What a Binder Needs at the HigA Antidote Site

The target is an addiction module antidote protein of the HigA family from Leptolyngbyaceae, and the sequence here may be one domain of it. HigA proteins are the antidote half of toxin-antitoxin pairs.
Target sequence: MTETRFNHLPLCDRPMPAAEVIKDMYMEDMSGAQLATAIDVSASTVSRMLNGKSALTPELAIKICAHIGGSPAVLMRIETEYRLAIAQLETDTSKIKPRELVTA
The binder is a 91-residue minibinder, a small helical protein.
Starting binder sequence: MSEEEREAYFEVAVALLMLKKKAERGEEFTERSREILREIVEFLKEEFGVDLSGYLERYSLEEVVKILAEKAVELYGESKIGKALLRVILR

Modelled complex:
């Protein structure tokens, strides 16, 4: 398994969706429609991802990086860290016991 | 040239870009920001032999971001992997 530089630390200093990174890195000079055309994906698909209506998927990350460079693995890590952070705020685990405390 | 090296260069580039944007927006730097900057310093030391660790103790985190970004442009410009990523990091 390939190791990343920030194995044990968040890549970003606060949770943020990969869409924010993509916008900050590339979208000053390129519209969502231009990106969609370049990677042969519907404009709606790109727009939903960039506006937070849908998650960045591995397939879309691969297509984006093929056009603009970078690493789909890194973008997916950013997205996963974001979604986990949100989920941790919304998921109550107070009644779930570690397996060792619940002996067979 | 390994994929692991490309990913490390890209990770550092993204981390620097995001901290630069944070500084430009006037957002408050946190202890997490410091930890990320520390990892960037270690990357530059390991990859290029340049030790900027003392800057974390002498300058504000915002100033350190600026210093590291300028140095990263210089160092990335001297490597094949880094040249490919200059557009990503630094415009």
């Amino acid at each position: 398994m390939t190791e990343t530089r920030f194995n044990h630390l968040p890549l970003c200093d606060r949770p943020m969706p990969a869409a924010e990174v993509i916008k900050d890195m590339y979208m000053e000079d390129m519209s969502g429609a231009q990106l969609a055309t370049a990677i042969d994906v519907s404009a709606s698909t790109v727009s939903r991802m960039l506006n937070g209506k849908s998650a960045l998927t591995p397939e879309l990350a691969i297509k984006i990086c093929a056009h603009i460079g970078g690493s789909p693995a890194v973008l997916m890590r950013i997205e996963t860290e974001y979604r986990l952070a949100i989920a941790q705020l919304e998921t109550d685990t107070s009644k779930i016991k570690p397996r060792e405390l619940v002996t067979a | 040239m390994s994929e692991e090296e490309r990913e490390a260069y890209f990770e550092v580039a993204v981390a620097l870009l995001m901290l630069k944007k944070k500084a430009e927006r006037g957002e408050e730097f946190t202890e997490r920001s410091r930890e990320i900057l520390r990892e960037i310093v270690e990357f530059l030391k390991e990859e290029f032999g340049v030790d900027l660790s003392g800057y974390l103790e002498r300058y504000s985190l915002e100033e350190v971001v600026k210093i590291l970004a300028e140095k990263a442009v210089e160092l990335y410009g001297e490597s094949k992997i880094g040249k490919a990523l200059l557009r990503v990091i630094l415009r």

Every structure and every outcome below is computed, not measured: "gain" and "loss" refer to predicted interface quality, and whether any of these designs binds in reality is unknown.

The site on the target mixes greasy and charged surface. V21, M25, V74, L75 and I78 offer hydrophobic side chains, and the loop from L9 to R14 adds more, along with the charges of D13 and R14. Acidic E20, D24 and E28 lie to one side, basic R5 and R77 elsewhere. The starting binder covers this mostly with helix 1, helped by helix 2 and helix 5. In each question below, the parent is the best design so far.

The first design makes A13L + R25Q, both in helix 1 of the binder. A13 has no steady contact with the target, while R25 sits near the target's R14, positive beside positive. What happens when both change? The result is a predicted gain, so both mutations are carried forward. L13 still touches nothing steadily, and Q25 only grazes R14. Elsewhere, the binder's M18 picks up L11 and I78. Removing a like-charge clash may help, but the two mutations arrive together and can't be separated.

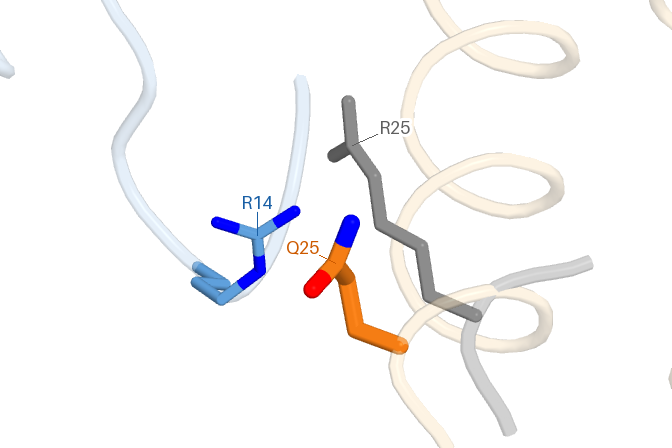
Close-up of R25Q, with the old binder laid onto the new pose, the old side chain gray, the new one orange and the target's R14 blue. Throughout, dashed lines are the polar contacts of just the one model drawn; a bond that most other predictions lack is treated as absent in the text.

Next comes E39D + R87I. In the parent, E39 in helix 2 packs against the target's L9, and R87 in helix 5 forms a salt bridge with the target's E28. Can a shorter acid and a greasy side chain take over? The prediction is a large loss, and the parent stays. D39 now leans on F6 instead of L9, and I87 has no steady contact. Isoleucine carries no charge to pair with E28, which probably matters, though the pair doesn't show how much each mutation costs.

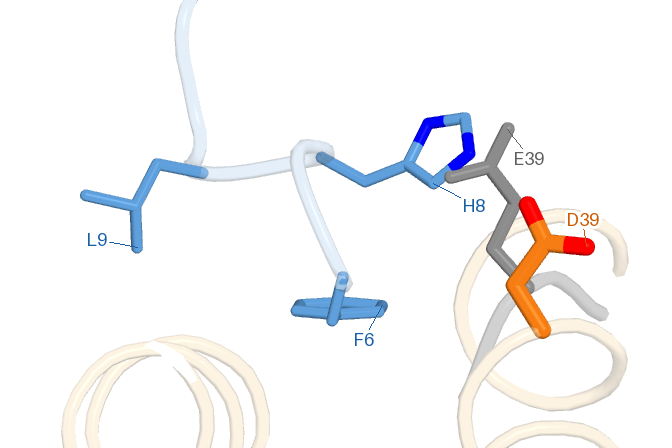
Close-up of E39D, with the target's F6, H8 and L9 drawn.

F10, in helix 1, lies against the target's M25, G70, S71, V74 and L75. Would F10M, which swaps the ring for a flexible chain, serve as well? It brings a large predicted loss, and F10 is kept. M10 holds on to G70, S71, V74 and L75 but gives up M25, and the neighboring E7 loses its hydrogen bond to S71. Methionine is hydrophobic too, so the missing aromatic ring is the likelier reason.

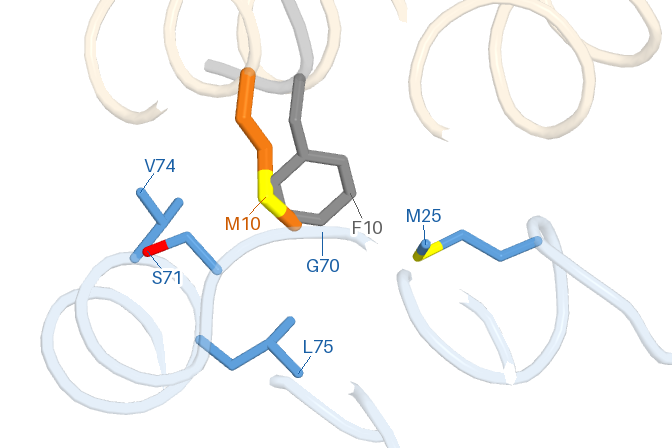
Close-up of F10M, with the target's M25, G70, S71, V74 and L75 drawn.

Between helices 1 and 2, the loop residue E27 makes a salt bridge with the target's R14. What does E27G do? Predicted quality falls a long way, and the parent is unchanged. G27 has no steady contact with the target. Glycine has no side chain and so no negative charge to offer R14, a plausible cause of the loss, although several contacts around F10, L17 and I81 shift as well.

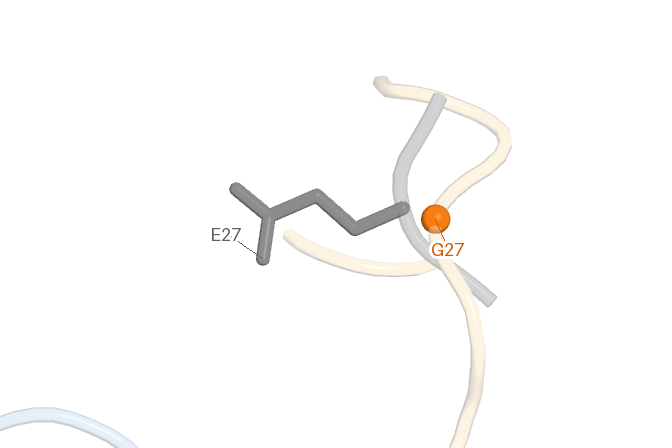
Close-up of E27G, with the old binder laid onto the new pose and no target residue close enough to be drawn.

Now take L13V + A15K, both in helix 1. L13 has no steady contact in the parent, and A15 just brushes the target's L11. Does a longer, charged side chain at 15 improve matters? A large predicted loss follows, and neither mutation is kept. K15 does pack against L11, V13 grazes M25, and K21 gains a salt bridge with E20, yet M18 loses both L11 and I78. Placing a lysine's charge against a leucine may be unfavorable, but V13 could share the blame.

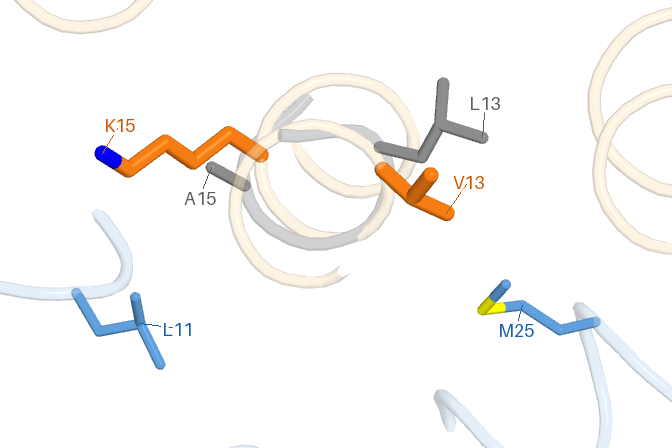
Close-up of A15K and L13V, with the target's L11 and M25 drawn.

L85, in helix 5, packs against the target's D24 and M25. Is there room for something larger, as in L85F? By prediction, no: the loss is large, and L85 remains. F85 still meets M25 but drops D24, while M18 loses L11 and E27 loses its packing on R14. The ring is bulkier than leucine, and the interface may have to shift to fit it.

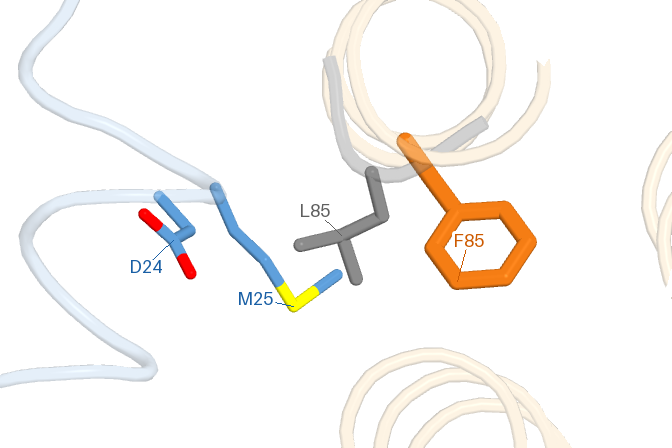
Close-up of L85F, with the target's D24 and M25 drawn.

In the middle of helix 1, L17 packs against the target's V21 and D24. What would L17P do there? This is another large predicted loss, and the parent stands. The modelling gives no reliable placement for P17, so its new contacts can't be read. Proline commonly breaks or kinks a helix when placed inside one, and here that helix carries much of the interface, which is a likely reason.

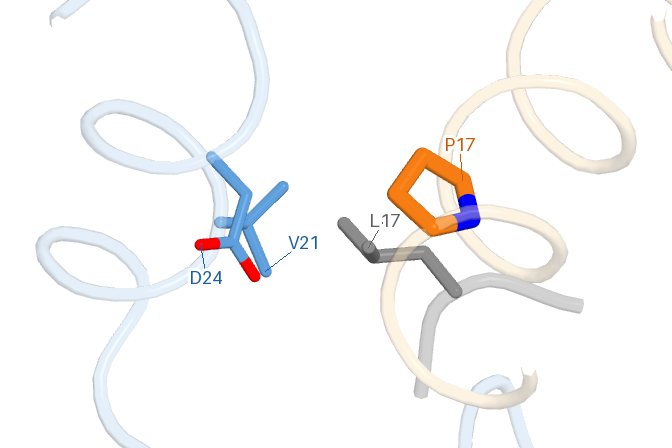
Close-up of L17P, with the target's V21 and D24 drawn.

The next design joins K21V + I36F. K21, in helix 1, packs against the target's M16 and E20 and forms a salt bridge with D24; I36, in helix 2, packs against C12. How does the pair fare? Badly, with a large predicted loss, and both mutations are dropped. No trustworthy pose comes out for either new side chain. Valine can't replace lysine's positive charge beside E20 and D24, so that swap is a reasonable suspect, but F36 isn't tested alone.

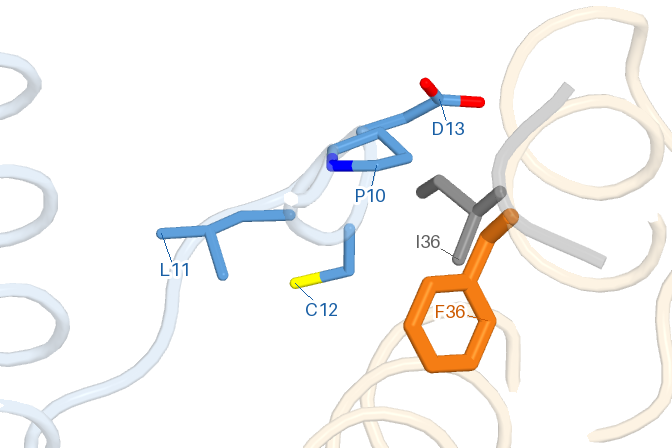
Close-up of I36F, with the target's P10, L11, C12 and D13 drawn.

Position 85 comes up again, this time as L85H. The parent's L85 still rests on D24 and M25. Might a polar ring do what leucine does? The predicted loss is large once more, and leucine is kept. H85 gains a hydrogen bond to the target's Y26 and packs against Y26 and M25, but loses D24, and M18 lets go of L11 and I78. Like F85, H85 puts a ring where leucine was, so shape may matter here at least as much as polarity.

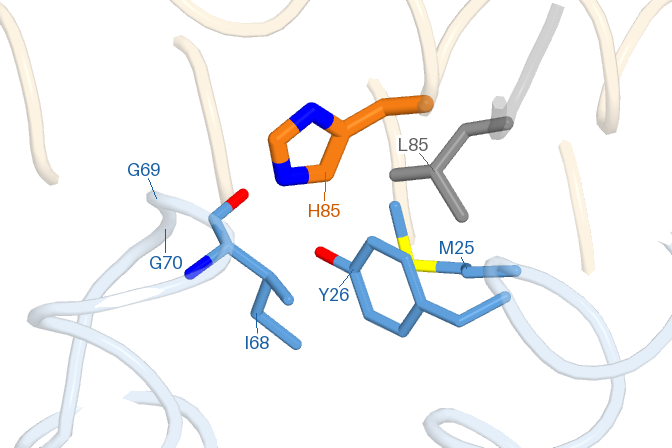
Close-up of L85H, with the old binder laid onto the new pose and the target's M25, Y26, I68, G69 and G70 drawn.

E11, in helix 1, packs against the target's F6 and L11, with the basic R77 nearby. What follows from reversing its charge with E11R? Predicted quality drops sharply, and E11 stays. R11 keeps F6 and L11 and even adds hydrogen bonds to the backbone of F6 and L9. It also brings a positive charge close to R77, and that repulsion probably outweighs the new bonds.

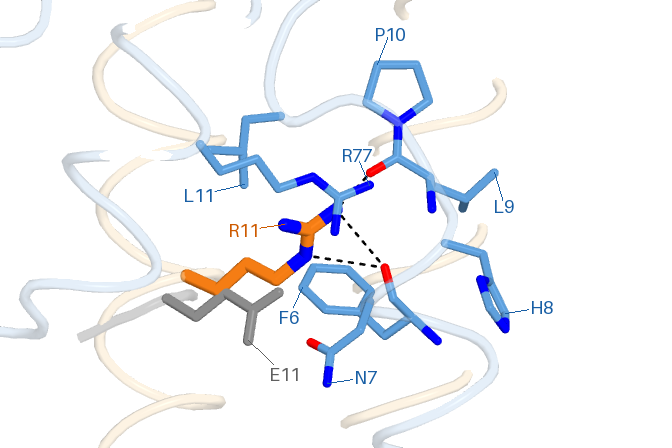
Close-up of E11R, with the target's F6, N7, H8, L9, P10, L11 and R77 drawn.

Consider S33L + K80L. S33, in helix 2, hydrogen-bonds to the target's D13; K80, in helix 5, has no steady contact. Do two leucines help? They give a predicted loss, less severe than a large one, and the parent is kept. Neither leucine finds a steady contact, and K22 moves its packing from D13 to C12. Leucine can't make the hydrogen bond that serine made, a likely part of the cost, though K80L may contribute.

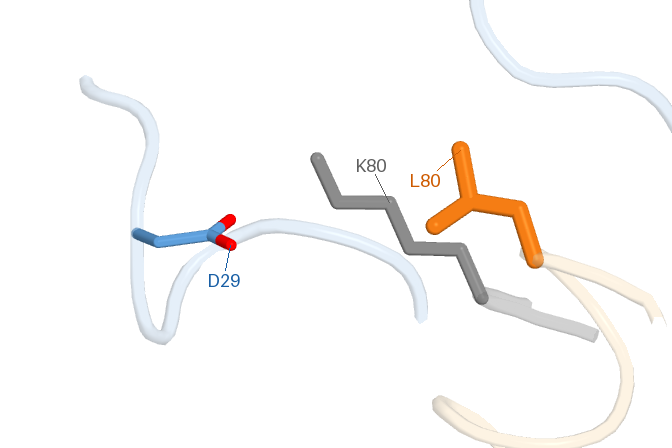
Close-up of K80L, with the target's D29 drawn.

M18, in helix 1, packs against the target's L11, C12, M16 and I78. What if this greasy residue becomes polar, as in M18N? The answer is a predicted gain, and M18N joins A13L and R25Q in the parent. N18 gives up L11 and I78 but keeps C12 and M16, and its side chain hydrogen-bonds to the backbone of D13 and R14. Those bonds plausibly repay the lost packing. F10 also gains V21, while T30 and R32 lose their contacts with D13.

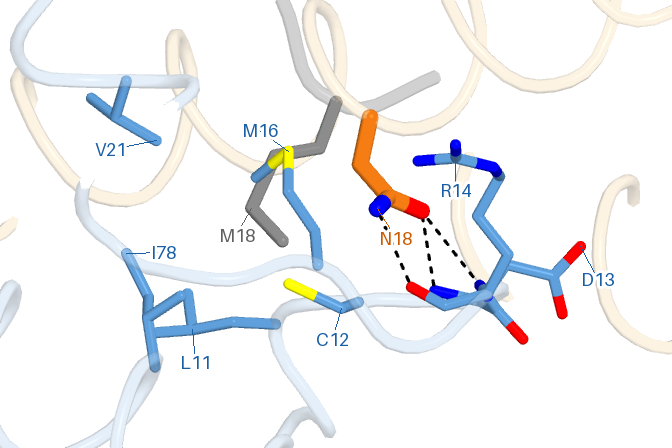
Close-up of M18N, with the target's L11, C12, D13, R14, M16, V21 and I78 drawn.

With N18 in place, R32 near the start of helix 2 packs against the target's P10. Can R32P hold the same ground? It ends in a predicted loss, and R32 is retained. P32 only skims D13, although E11 picks up packing on T4. Proline is much shorter than arginine, so it probably can't reach as much of the target.

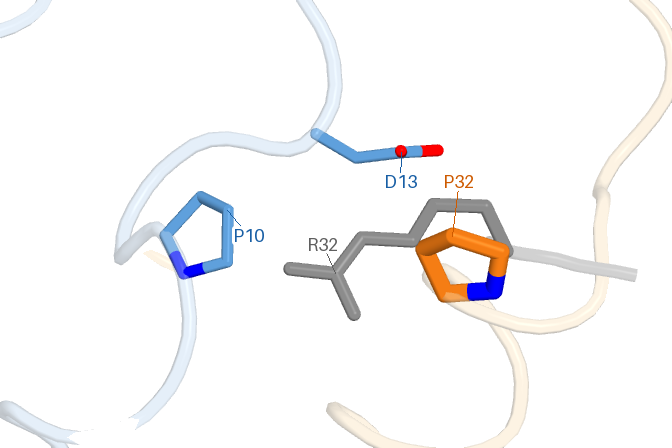
Close-up of R32P, with the target's P10 and D13 drawn.

The following design, N18M + I81G, puts methionine back at 18 and trims helix 5. In the parent, N18 holds the backbone of D13 and R14, and I81 packs against M25 and G69. Where does this lead? To a large predicted loss, so N18 and I81 both stay. M18 regains L11 and I78 without the backbone hydrogen bonds, and G81 barely meets M25 and I68. Returning to M18 undoes an earlier gain; the drop is larger than that gain, which hints that losing isoleucine's bulk also costs something.

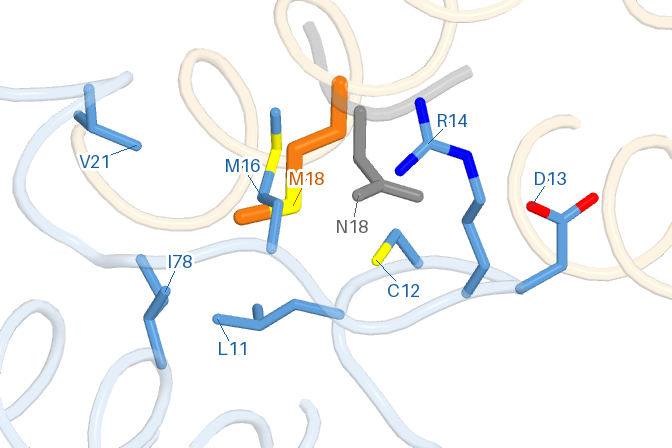
Close-up of N18M, with the target's L11, C12, D13, R14, M16, V21 and I78 drawn.

Helix 2 is the setting for I36M + E39G. I36 packs against the target's L9 and D13, and E39 packs against L9. Does trading one side chain for a longer one and removing another pay off? It does, with a predicted gain, and both mutations enter the parent. M36 now spans P10, L11, C12 and D13, while G39 hardly meets L9. T30 recovers its hydrogen bond to D13, and A15 packs against L11. Methionine's longer, more flexible chain may explain the wider reach, but the share due to E39G is unknown.

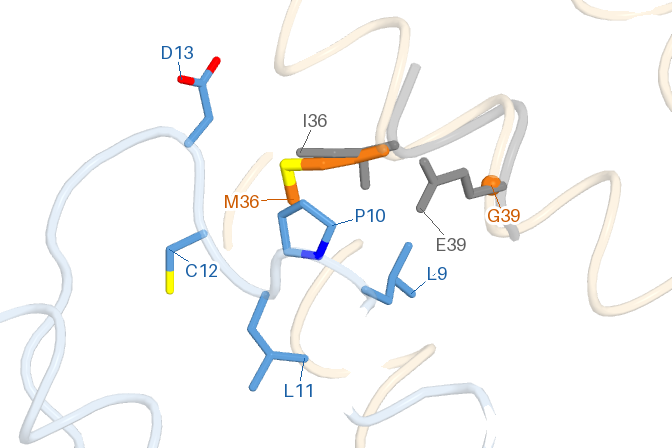
Close-up of I36M and E39G, with the target's L9, P10, L11, C12 and D13 drawn.

V12, in helix 1, has no steady contact with the target in this parent. Does a large aromatic residue, V12Y, find one? It doesn't, and the design shows a predicted loss, leaving V12 in place. Y12 is equally without steady contact. Q25 gains packing on R14 and A15 loses L11, but these small shifts don't clearly explain the result.

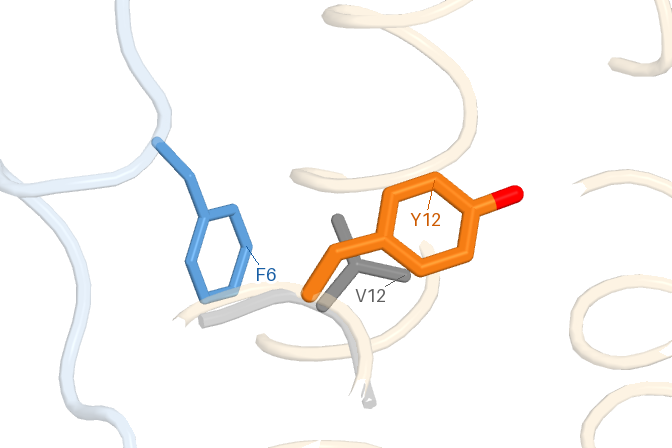
Close-up of V12Y, with the target's F6 drawn.

Finally in helix 1, N18F is paired with E46Q in helix 2. N18 packs against C12 and M16 and hydrogen-bonds to the backbone of D13 and R14; E46 packs against the target's R5. Can a ring and a neutral side chain stand in? The predicted loss is large, and the parent is unchanged. F18 packs against C12, D13, R14 and M16, and Q46 still packs against R5. Phenylalanine's side chain can't make N18's hydrogen bonds, a likely factor, but E46Q also removes a negative charge near R5.

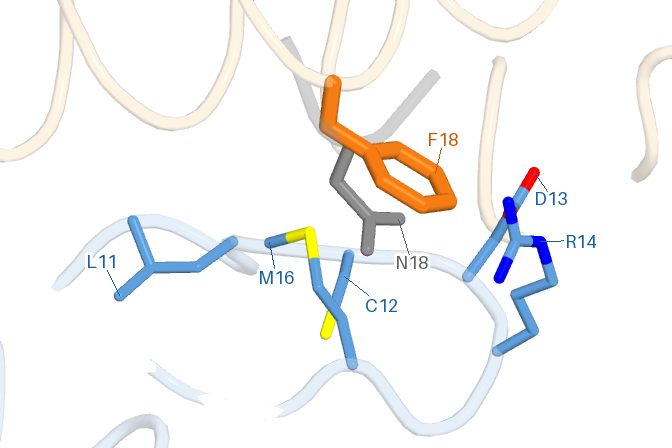
Close-up of N18F, with the target's L11, C12, D13, R14 and M16 drawn.

The overall best is therefore the design that carries A13L, R25Q, M18N, I36M and E39G, a large predicted gain over the start.
Final binder sequence: MSEEEREAYFEVLVALLNLKKKAEQGEEFTERSREMLRGIVEFLKEEFGVDLSGYLERYSLEEVVKILAEKAVELYGESKIGKALLRVILR

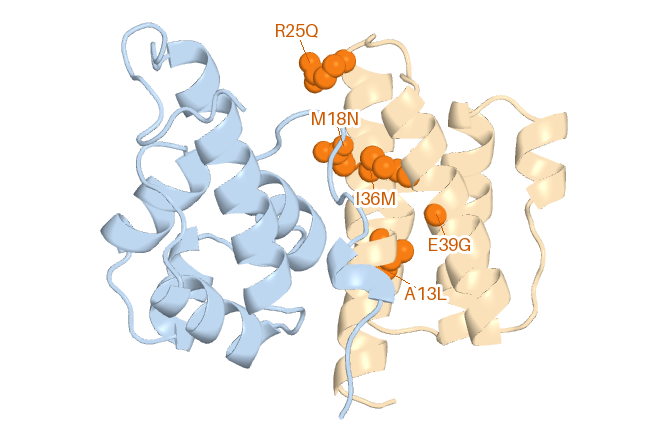
The whole final complex, target pale blue and binder pale orange, with the side chains that differ from the start as orange spheres.

So what does this target want from a binder? The predictions favor a helix 1 that stays intact and sets F10 against M25, G70, S71, V74 and L75. An aromatic ring seems to suit position 10, since methionine there loses heavily. At 85, leucine against D24 and M25 is favored over both rings tried, one greasy and one polar.

Charge should be matched. An acid at 11 suits R77, and arginine there does badly. Lysines at 21 and 22 suit E20, D24 and D13, and R87 suits E28, though the evidence at 21 and 87 comes from paired mutations and 22 is never varied. Removing E27 is costly, yet its contact with R14 is absent from the final interface, so its role is less certain.

The loop around D13 rewards polar contact. N18, reaching the backbone of D13 and R14, is favored over methionine, and phenylalanine fails there alongside E46Q. S33 offers D13 a hydrogen bond, and R32 beats proline. M36 appears to suit the greasy stretch from P10 to C12, with the doubt that it arrived together with E39G.

What should be avoided? Positive charge near R77 is the clearest case, with proline inside helix 1 close behind. Lysine at 15 looks poor, though it was tried only with L13V. And a bigger side chain is no safe bet even where it touches nothing, as V12Y shows.